Q: The target is the ribonuclease P protein component from Alcanivoracaceae: MSDTAPDFRFRRENRLLTPADFQRVFDQARYRAGSRHFLFLAIENPLAVHRLGLVIPRKRARRAVDRARVKRQLRESFRHRPDILRGLDVVVLLRGGLSDPDPAELRTEVDDLWDKLLAKRTRA

The starting minibinder is: GPPTREELVAAARELVEEVSERLRPLRPLDVIVNSQIPWPMVFFPTREAAEAAVRVFEEELRKRDDVRWGVEIQPMDDGTFLVVVELDARGEGQ

The predicted pose of the binder on its target:
Amino acid sequence: MSDTAPDFRFRRENRLLTPADFQRVFDQARYRAGSRHFLFLAIENPLAVHRLGLVIPRKRARRAVDRARVKRQLRESFRHRPDILRGLDVVVLLRGGLSDPDPAELRTEVDDLWDKLLAKRTRA
Amino acid sequence: GPPTREELVAAARELVEEVSERLRPLRPLDVIVNSQIPWPMVFFPTREAAEAAVRVFEEELRKRDDVRWGVEIQPMDDGTFLVVVELDARGEGQ
């Protein structure tokens, strides 16, 4: 069986799971990109995968449905970029308050942040 | 005038130092203080420990009149609980 297709799945190995994983990104982040609602922090990892961790305070998205929408958008945008994010650990913080976000605006904001983050990685 | 981002980050670092001994019996896993964000974050193995830690942070923060603050718990995918402390992150003087 040939494995020639990109793997777009969001598996356990694509998640920052432990407190130490989060601490390393916060302590050593080399790439940073910010927007009205989000801060992306990232550092290289020695793995062949990309990993994501999320910090979504309730005060920034009070309804559970809003938190779920934000998490879904972040995870979807992340998992569809396996090649260009390979070898990055990324933490995303929801730092700006939102309520009932427009999905298209949220997607655009998130996509722009990935572009900004990767532009900084290319220049490094 | 209102505190700067740098002053808030320094206050966040001070806060963590001031509460560290009171947090010790709660068995914190990892403590995060970042030079760019006045959001101390501490992981705990149980919700009960995280809830006790919230009270410790709030007790200390009530002594201050120079910052606005919030303390919340975020359950994590690995079953741990992240206590997030925000200093003057939103709504200050706006």

A: All structures and binding effects here are computed and would need confirming by experiment.

Q: Does changing the binder's isoleucine 32 to valine and glutamine 74 to tryptophan damage binding?

A: It does; predicted binding suffers. Ile32 rests against target Phe22, Gln23 and Phe26, while Gln74 hydrogen-bonds to the target backbone at Leu54 and Ile56. Valine may cover less and tryptophan may disrupt those bonds, but the variant cannot be placed reliably.

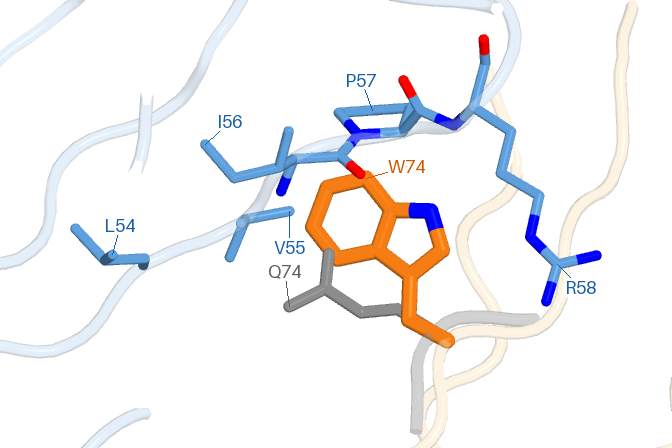
Glutamine 74 to tryptophan is overlaid on the earlier pose near target Leu54 and Ile56, with the old side chain gray, the new orange and target residues blue. Here and below, any dashes link polar atoms that lie close in one sampled model; some don't hold up in repeat predictions, and the text doesn't count them.

Q: If the parent sequence, our best so far, acquires aspartate 30 to phenylalanine and aspartate 78 to isoleucine, which way does binding move?

A: Downward, the predictions say. The aspartates touch target Pro19 and Leu17, respectively. Those nonpolar partners might seem to suit greasier replacements, and without a dependable pose the loss remains unexplained.

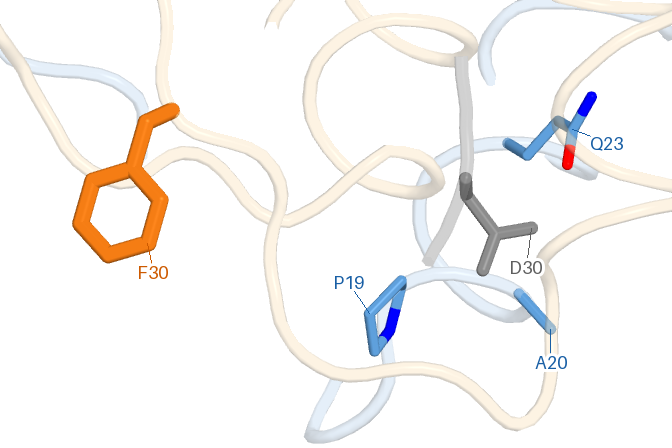
Aspartate 30 to phenylalanine is overlaid on the earlier pose near target Pro19 and Gln23.

Q: Does phenylalanine 43 to tyrosine with glycine 70 to lysine outperform the parent sequence?

A: No, it is predicted to underperform. Phe43 meets target Pro19 and Phe22, where a hydroxyl may be unwelcome. Gly70 grazes target Lys59, which could repel another lysine. The new contacts are uncertain.

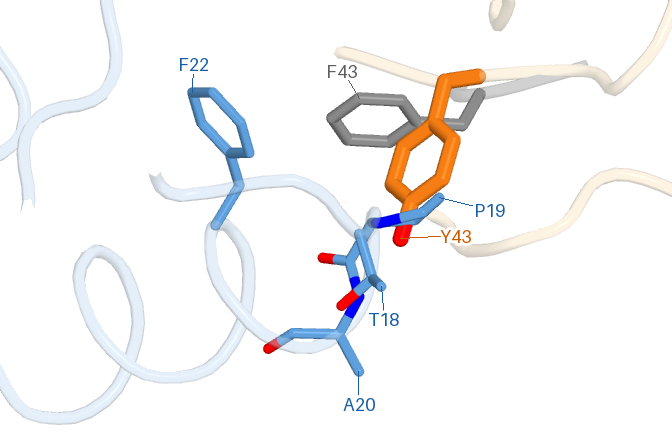
Phenylalanine 43 to tyrosine is overlaid on the earlier pose near target Pro19 and Phe22.

Q: Is binding worse with tryptophan 39 to glutamine and glutamine 74 to methionine?

A: Yes, computed binding is worse. No trustworthy pose emerges, but glutamine lacks the ring that covers target Pro57, Leu93 and Arg95, and methionine cannot reproduce Gln74's hydrogen bonds.

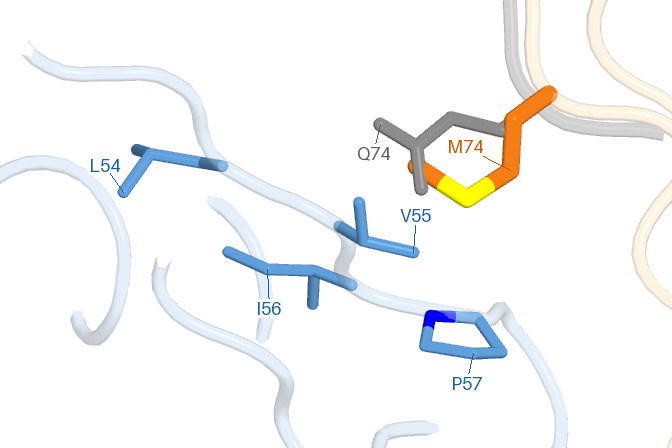
Glutamine 74 to methionine appears beside target Leu54, Val55 and Ile56.

Q: Could aspartate 78 to tyrosine weaken the interaction?

A: Unlikely; it is predicted to strengthen it greatly. In this binder loop, aspartate touches only target Leu17, whereas tyrosine also reaches Arg12 and Arg15, plausibly because aromatic rings lie well against arginine. Binder Gln36 also gains a hydrogen bond to target Arg32. This becomes the parent sequence.

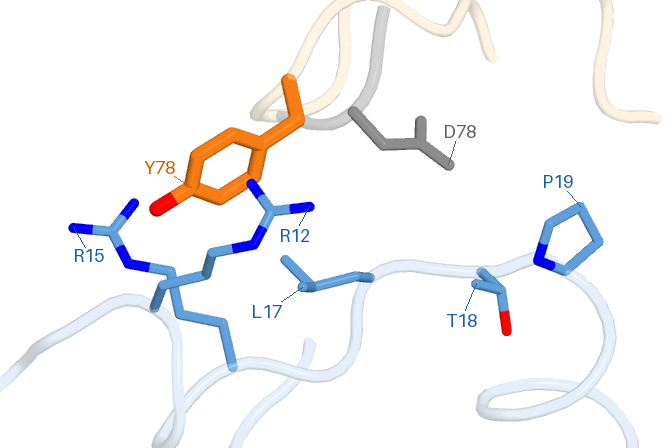
Aspartate 78 to tyrosine appears beside target Arg12, Arg15 and Leu17.

Q: Does a step combining aspartate 30 to phenylalanine and glutamine 74 to phenylalanine damage binding?

A: It does; modelled binding suffers badly, and the binder shifts. Phe30 meets target Gln23. Phe74 lies against target Val55, Pro57 and Leu93 but forfeits glutamine's bonds to the backbone, which may hold this strand in place.

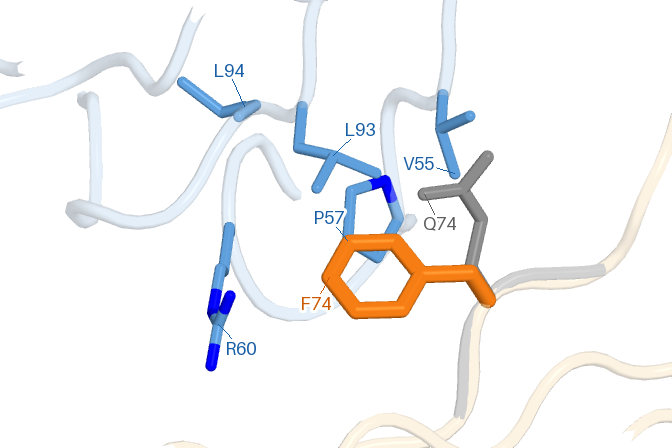
Glutamine 74 to phenylalanine appears near target Val55, Pro57 and Leu93, with the old binder overlaid on the new pose.

Q: Where would isoleucine 32 to arginine and asparagine 34 to histidine take binding?

A: Downward, by prediction. Arg32 on the binder gains a salt bridge to target Asp27 but leaves Phe22 and Phe26. His34 keeps target Phe26 and adds Leu41. These gains apparently cannot offset the lost contacts.

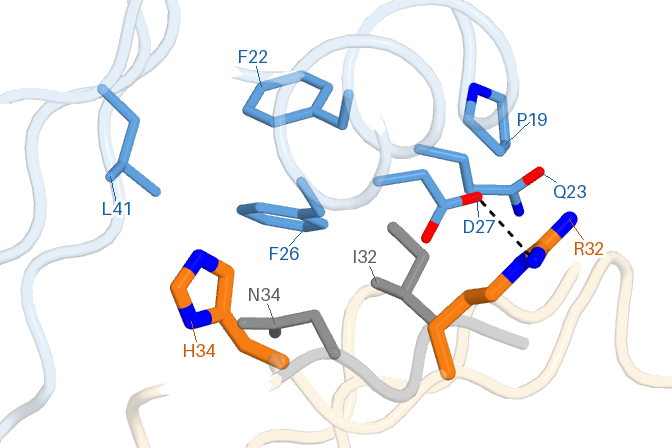
Isoleucine 32 to arginine and asparagine 34 to histidine appear with target Phe22, Phe26 and Asp27.

Q: Does aspartate 30 to phenylalanine with tryptophan 39 to tyrosine beat the parent sequence?

A: No, its computed binding is far weaker. Phe30 spreads over target Pro19, Ala20 and Gln23, but Tyr39 keeps only target Leu93, losing Pro57 and Arg95. The smaller ring may span too little.

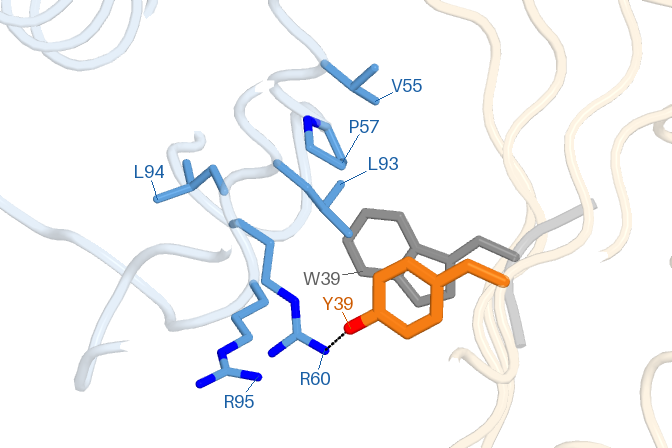
Tryptophan 39 to tyrosine appears among target Pro57, Leu93 and Arg95.

Q: Is the variant with phenylalanine 43 to serine and tyrosine 78 to isoleucine worse?

A: Yes, much worse in the predictions. Its placement is unclear, but it removes two rings, one facing target Pro19 and Phe22, the other Arg12, Arg15 and Leu17. Either loss could matter.

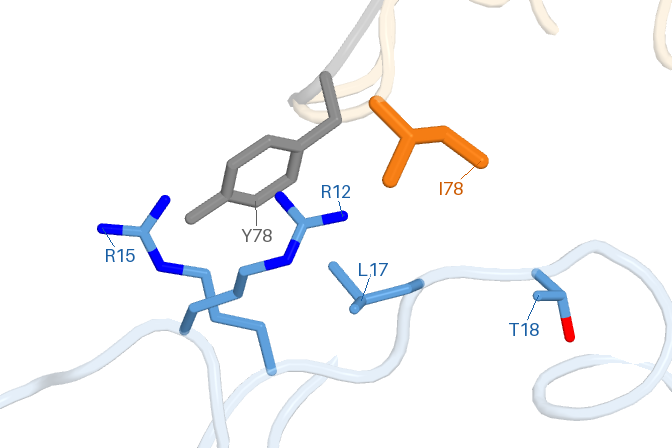
Tyrosine 78 to isoleucine is shown with target Arg12, Arg15 and Leu17.

Q: Could tryptophan 39 to tyrosine with tyrosine 78 to aspartate weaken the interaction?

A: Yes, a large weakening is expected. This step undoes the helpful tyrosine edit and shrinks the ring facing target Pro57, Leu93 and Arg95, though no reliable structure shows the consequences.

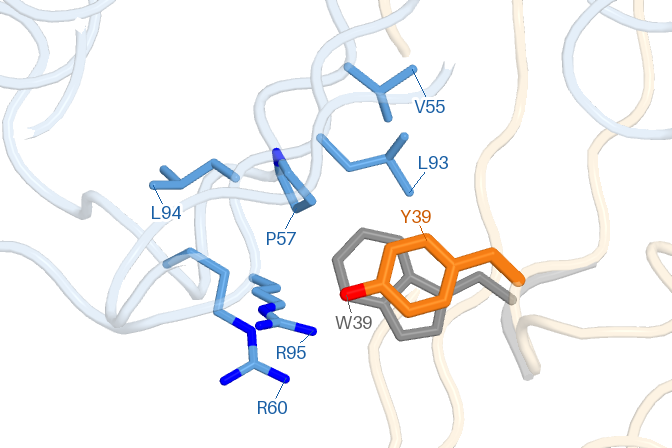
Tryptophan 39 to tyrosine is shown with target Pro57, Leu93 and Arg95.

Q: Do phenylalanine 43 to valine and aspartate 77 to histidine hurt binding?

A: They do; predicted binding falls sharply. Histidine probably sacrifices Asp77's salt bridges to target Arg15 and Arg75, and valine offers target Pro19 and Phe22 less surface. The pose itself is unresolved.

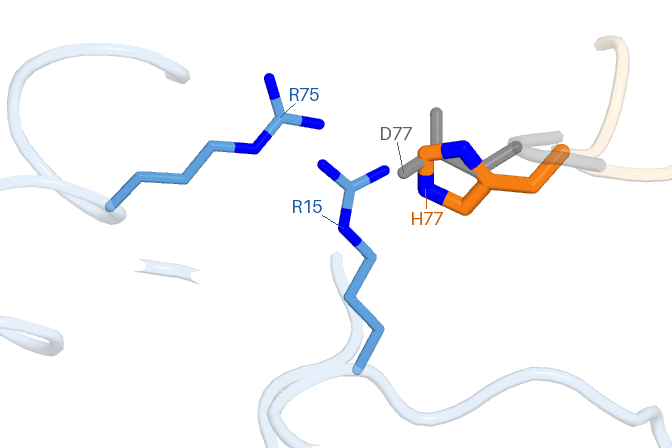
Aspartate 77 to histidine appears beside target Arg15 and Arg75.

Q: Suppose the parent sequence acquires aspartate 77 to glutamate and glutamate 86 to methionine. Which way does binding go?

A: Upward, as modelled, and both edits carry forward. Glu77 keeps the bridge to target Arg15, though not Arg75. Met86 gives up a bridge to target Arg60 but lies along Pro57 and Lys59, while binder Trp39 gains contact with that arginine. Better packing may explain it, but neither edit is isolated.

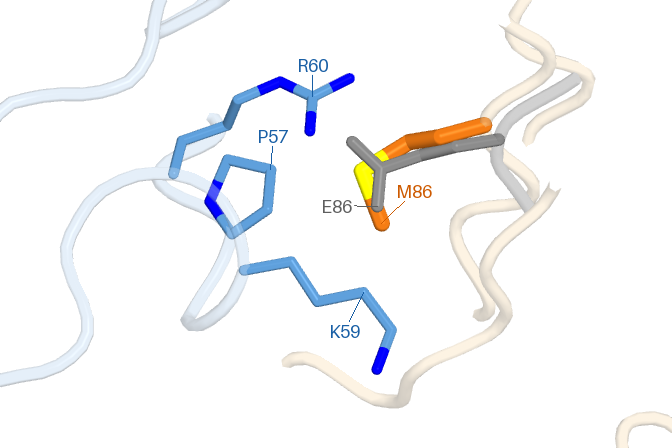
Glutamate 86 to methionine appears beside target Pro57, Lys59 and Arg60.

Q: Does tyrosine 78 to aspartate alone outperform this parent sequence?

A: No, it is computed to bind less well. Asp78 keeps target Leu17 but loses Arg12, and a new bridge from Glu77 to target Arg75 seems insufficient compensation.

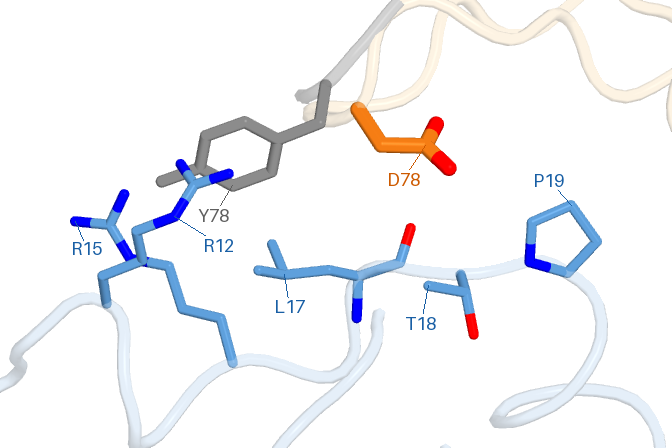
Tyrosine 78 to aspartate appears near target Arg12, Arg15 and Leu17.

Q: Is binding worse with valine 31 to methionine and phenylalanine 43 to tyrosine?

A: Yes, far worse by prediction. Met31 retains the backbone hydrogen bond to target Gln23, and Tyr43 still meets target Pro19 and Phe22. Binder Arg5 approaches the like-charged target Arg32, but the contacts do not clearly explain so large a drop.

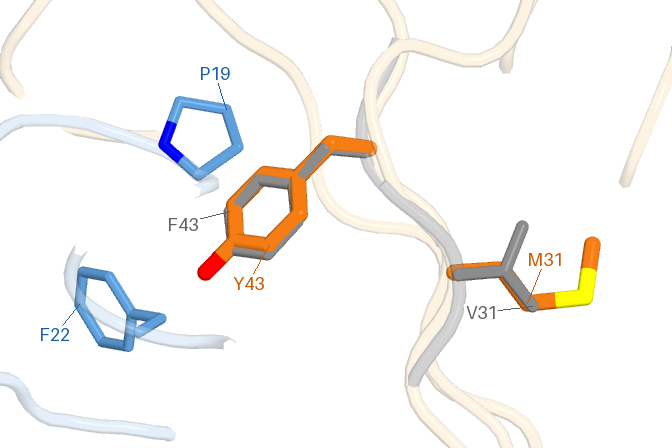
Phenylalanine 43 to tyrosine and valine 31 to methionine are shown with target Pro19 and Phe22.

Q: Could valine 71 to aspartate and aspartate 88 to tyrosine loosen the interaction?

A: Yes, modelled binding weakens greatly. Position 71 still only brushes target Lys59, while Tyr88 loses the salt bridge to target Arg60 and finds no steady partner. Binder Ile73's backbone bond to target Arg58 also disappears, perhaps because aspartate suits that strand poorly.

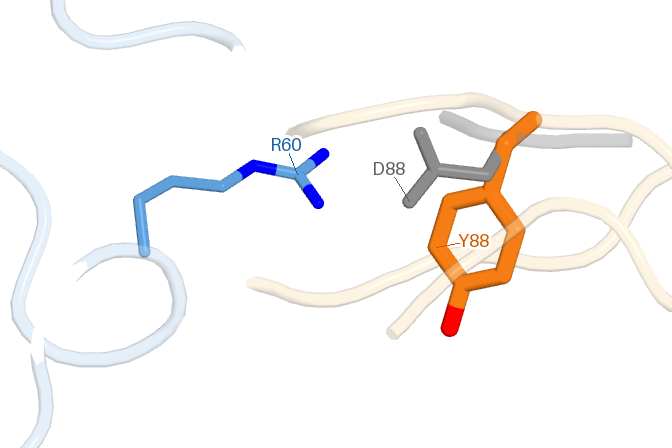
Aspartate 88 to tyrosine is shown with target Arg60.

Q: Does tyrosine 78 to tryptophan damage binding?

A: It doesn't; predicted binding is about level. Tryptophan keeps target Leu17 and exchanges Arg12 for Leu16, suggesting that either ring serves. The parent sequence keeps tyrosine.

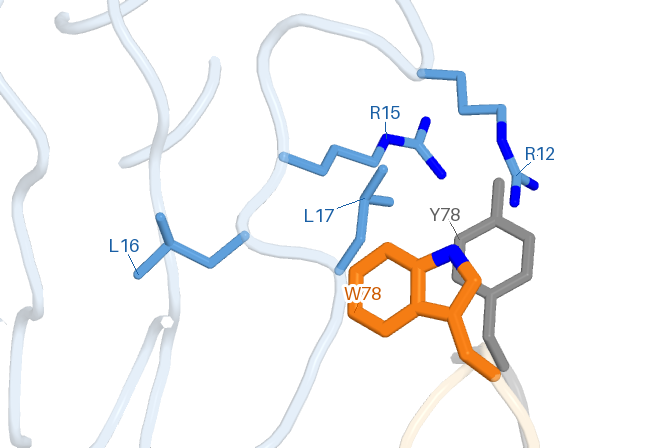
Tyrosine 78 to tryptophan appears near target Arg12, Leu16 and Leu17.

Q: With aspartate 30 to valine and tyrosine 78 to aspartate, where would binding move?

A: Upward, according to the predictions, making this the parent sequence. Asp78 again loses target Arg12, and since that edit alone is unfavorable, the credit goes to Val30. It touches target Pro19 and Gln23 just as aspartate does, so the benefit may come from a nonpolar, strand-favoring residue replacing a charge.

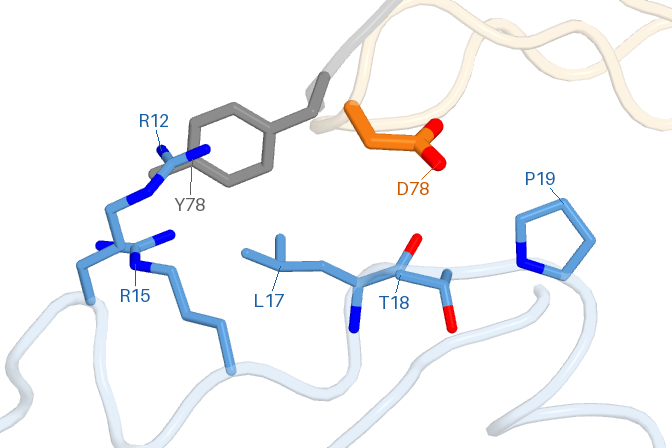
Tyrosine 78 to aspartate is shown with target Arg12, Arg15 and Leu17.

Q: Does valine 30 to proline with glutamate 77 to methionine outperform the parent sequence?

A: No, weaker binding is expected. Pro30 keeps target Pro19 and Gln23 but may strain its strand. Met77 touches target Leu17 at the cost of salt bridges to Arg15 and Arg75.

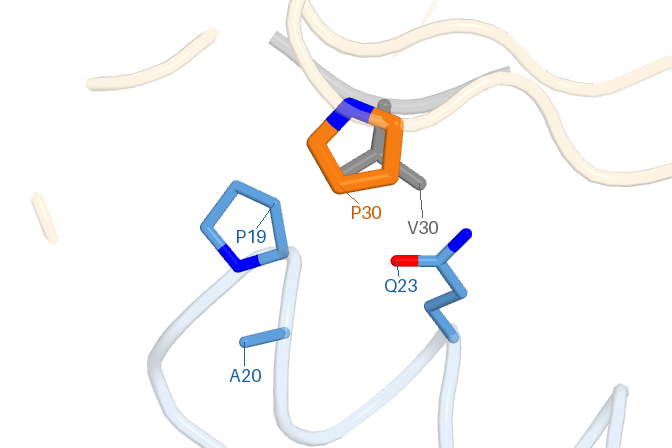
Valine 30 to proline appears beside target Pro19, Ala20 and Gln23.

Q: Is the variant with glutamine 36 to glutamate and glycine 70 to serine worse?

A: No, it is computed to be roughly equivalent, and neither edit is kept. Glu36 adds a salt bridge to the existing contact with target Arg32, perhaps offset by the cost of shedding water. Ser70, like glycine, hardly reaches target Lys59.

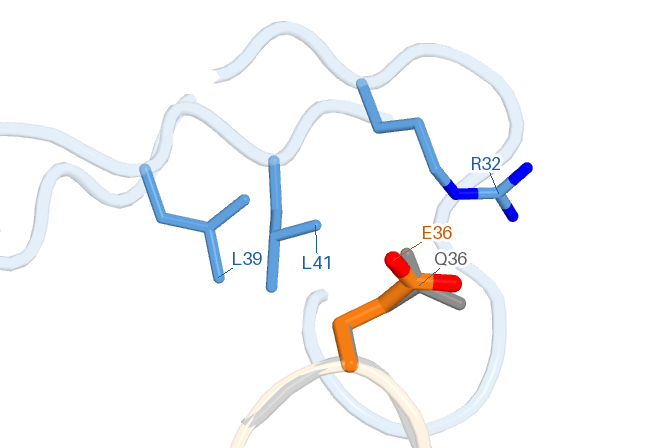
Glutamine 36 to glutamate appears near target Arg32, Leu39 and Leu41.

Q: Which design comes out best overall?

A: The one carrying aspartate 30 to valine, aspartate 77 to glutamate and glutamate 86 to methionine, predicted to bind far better than the start: GPPTREELVAAARELVEEVSERLRPLRPLVVIVNSQIPWPMVFFPTREAAEAAVRVFEEELRKRDDVRWGVEIQPMEDGTFLVVVMLDARGEGQ

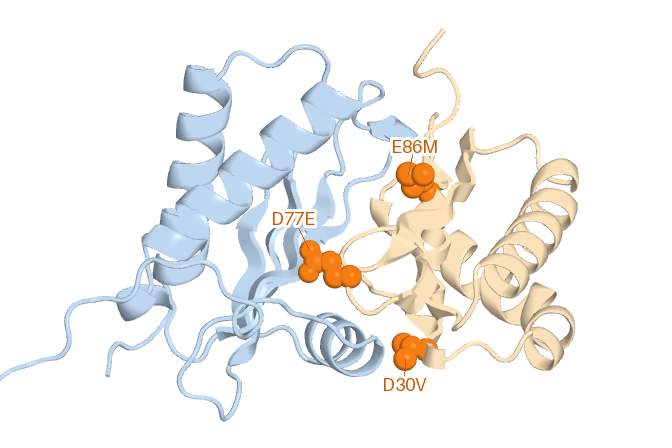
The whole complex shows the target in pale blue and the binder in pale orange, with side chains differing from the start as orange spheres.

Q: What does this target want from a binder?

A: The predictions favor nonpolar strand residues, Val30, Ile32, Met41 and Phe43, against the target helix bearing Pro19, Phe22 and Phe26. They favor broad Trp39 across target Pro57, Leu93 and Arg95, and polar Glu72 and Gln74 bonding to the target backbone. Acidic residues at binder positions 77 and 88 pair with target arginines, with Met86 packing beside target Pro57. An aromatic at binder position 78 beats aspartate, though it is untested alongside Val30.

They disfavor shrinking binder Trp39, replacing Phe43, trading Gln74's hydrogen bonds for bulk, putting phenylalanine at 30, or removing the charges at 77 and 88. Those warnings come from paired edits, so each position's share remains uncertain.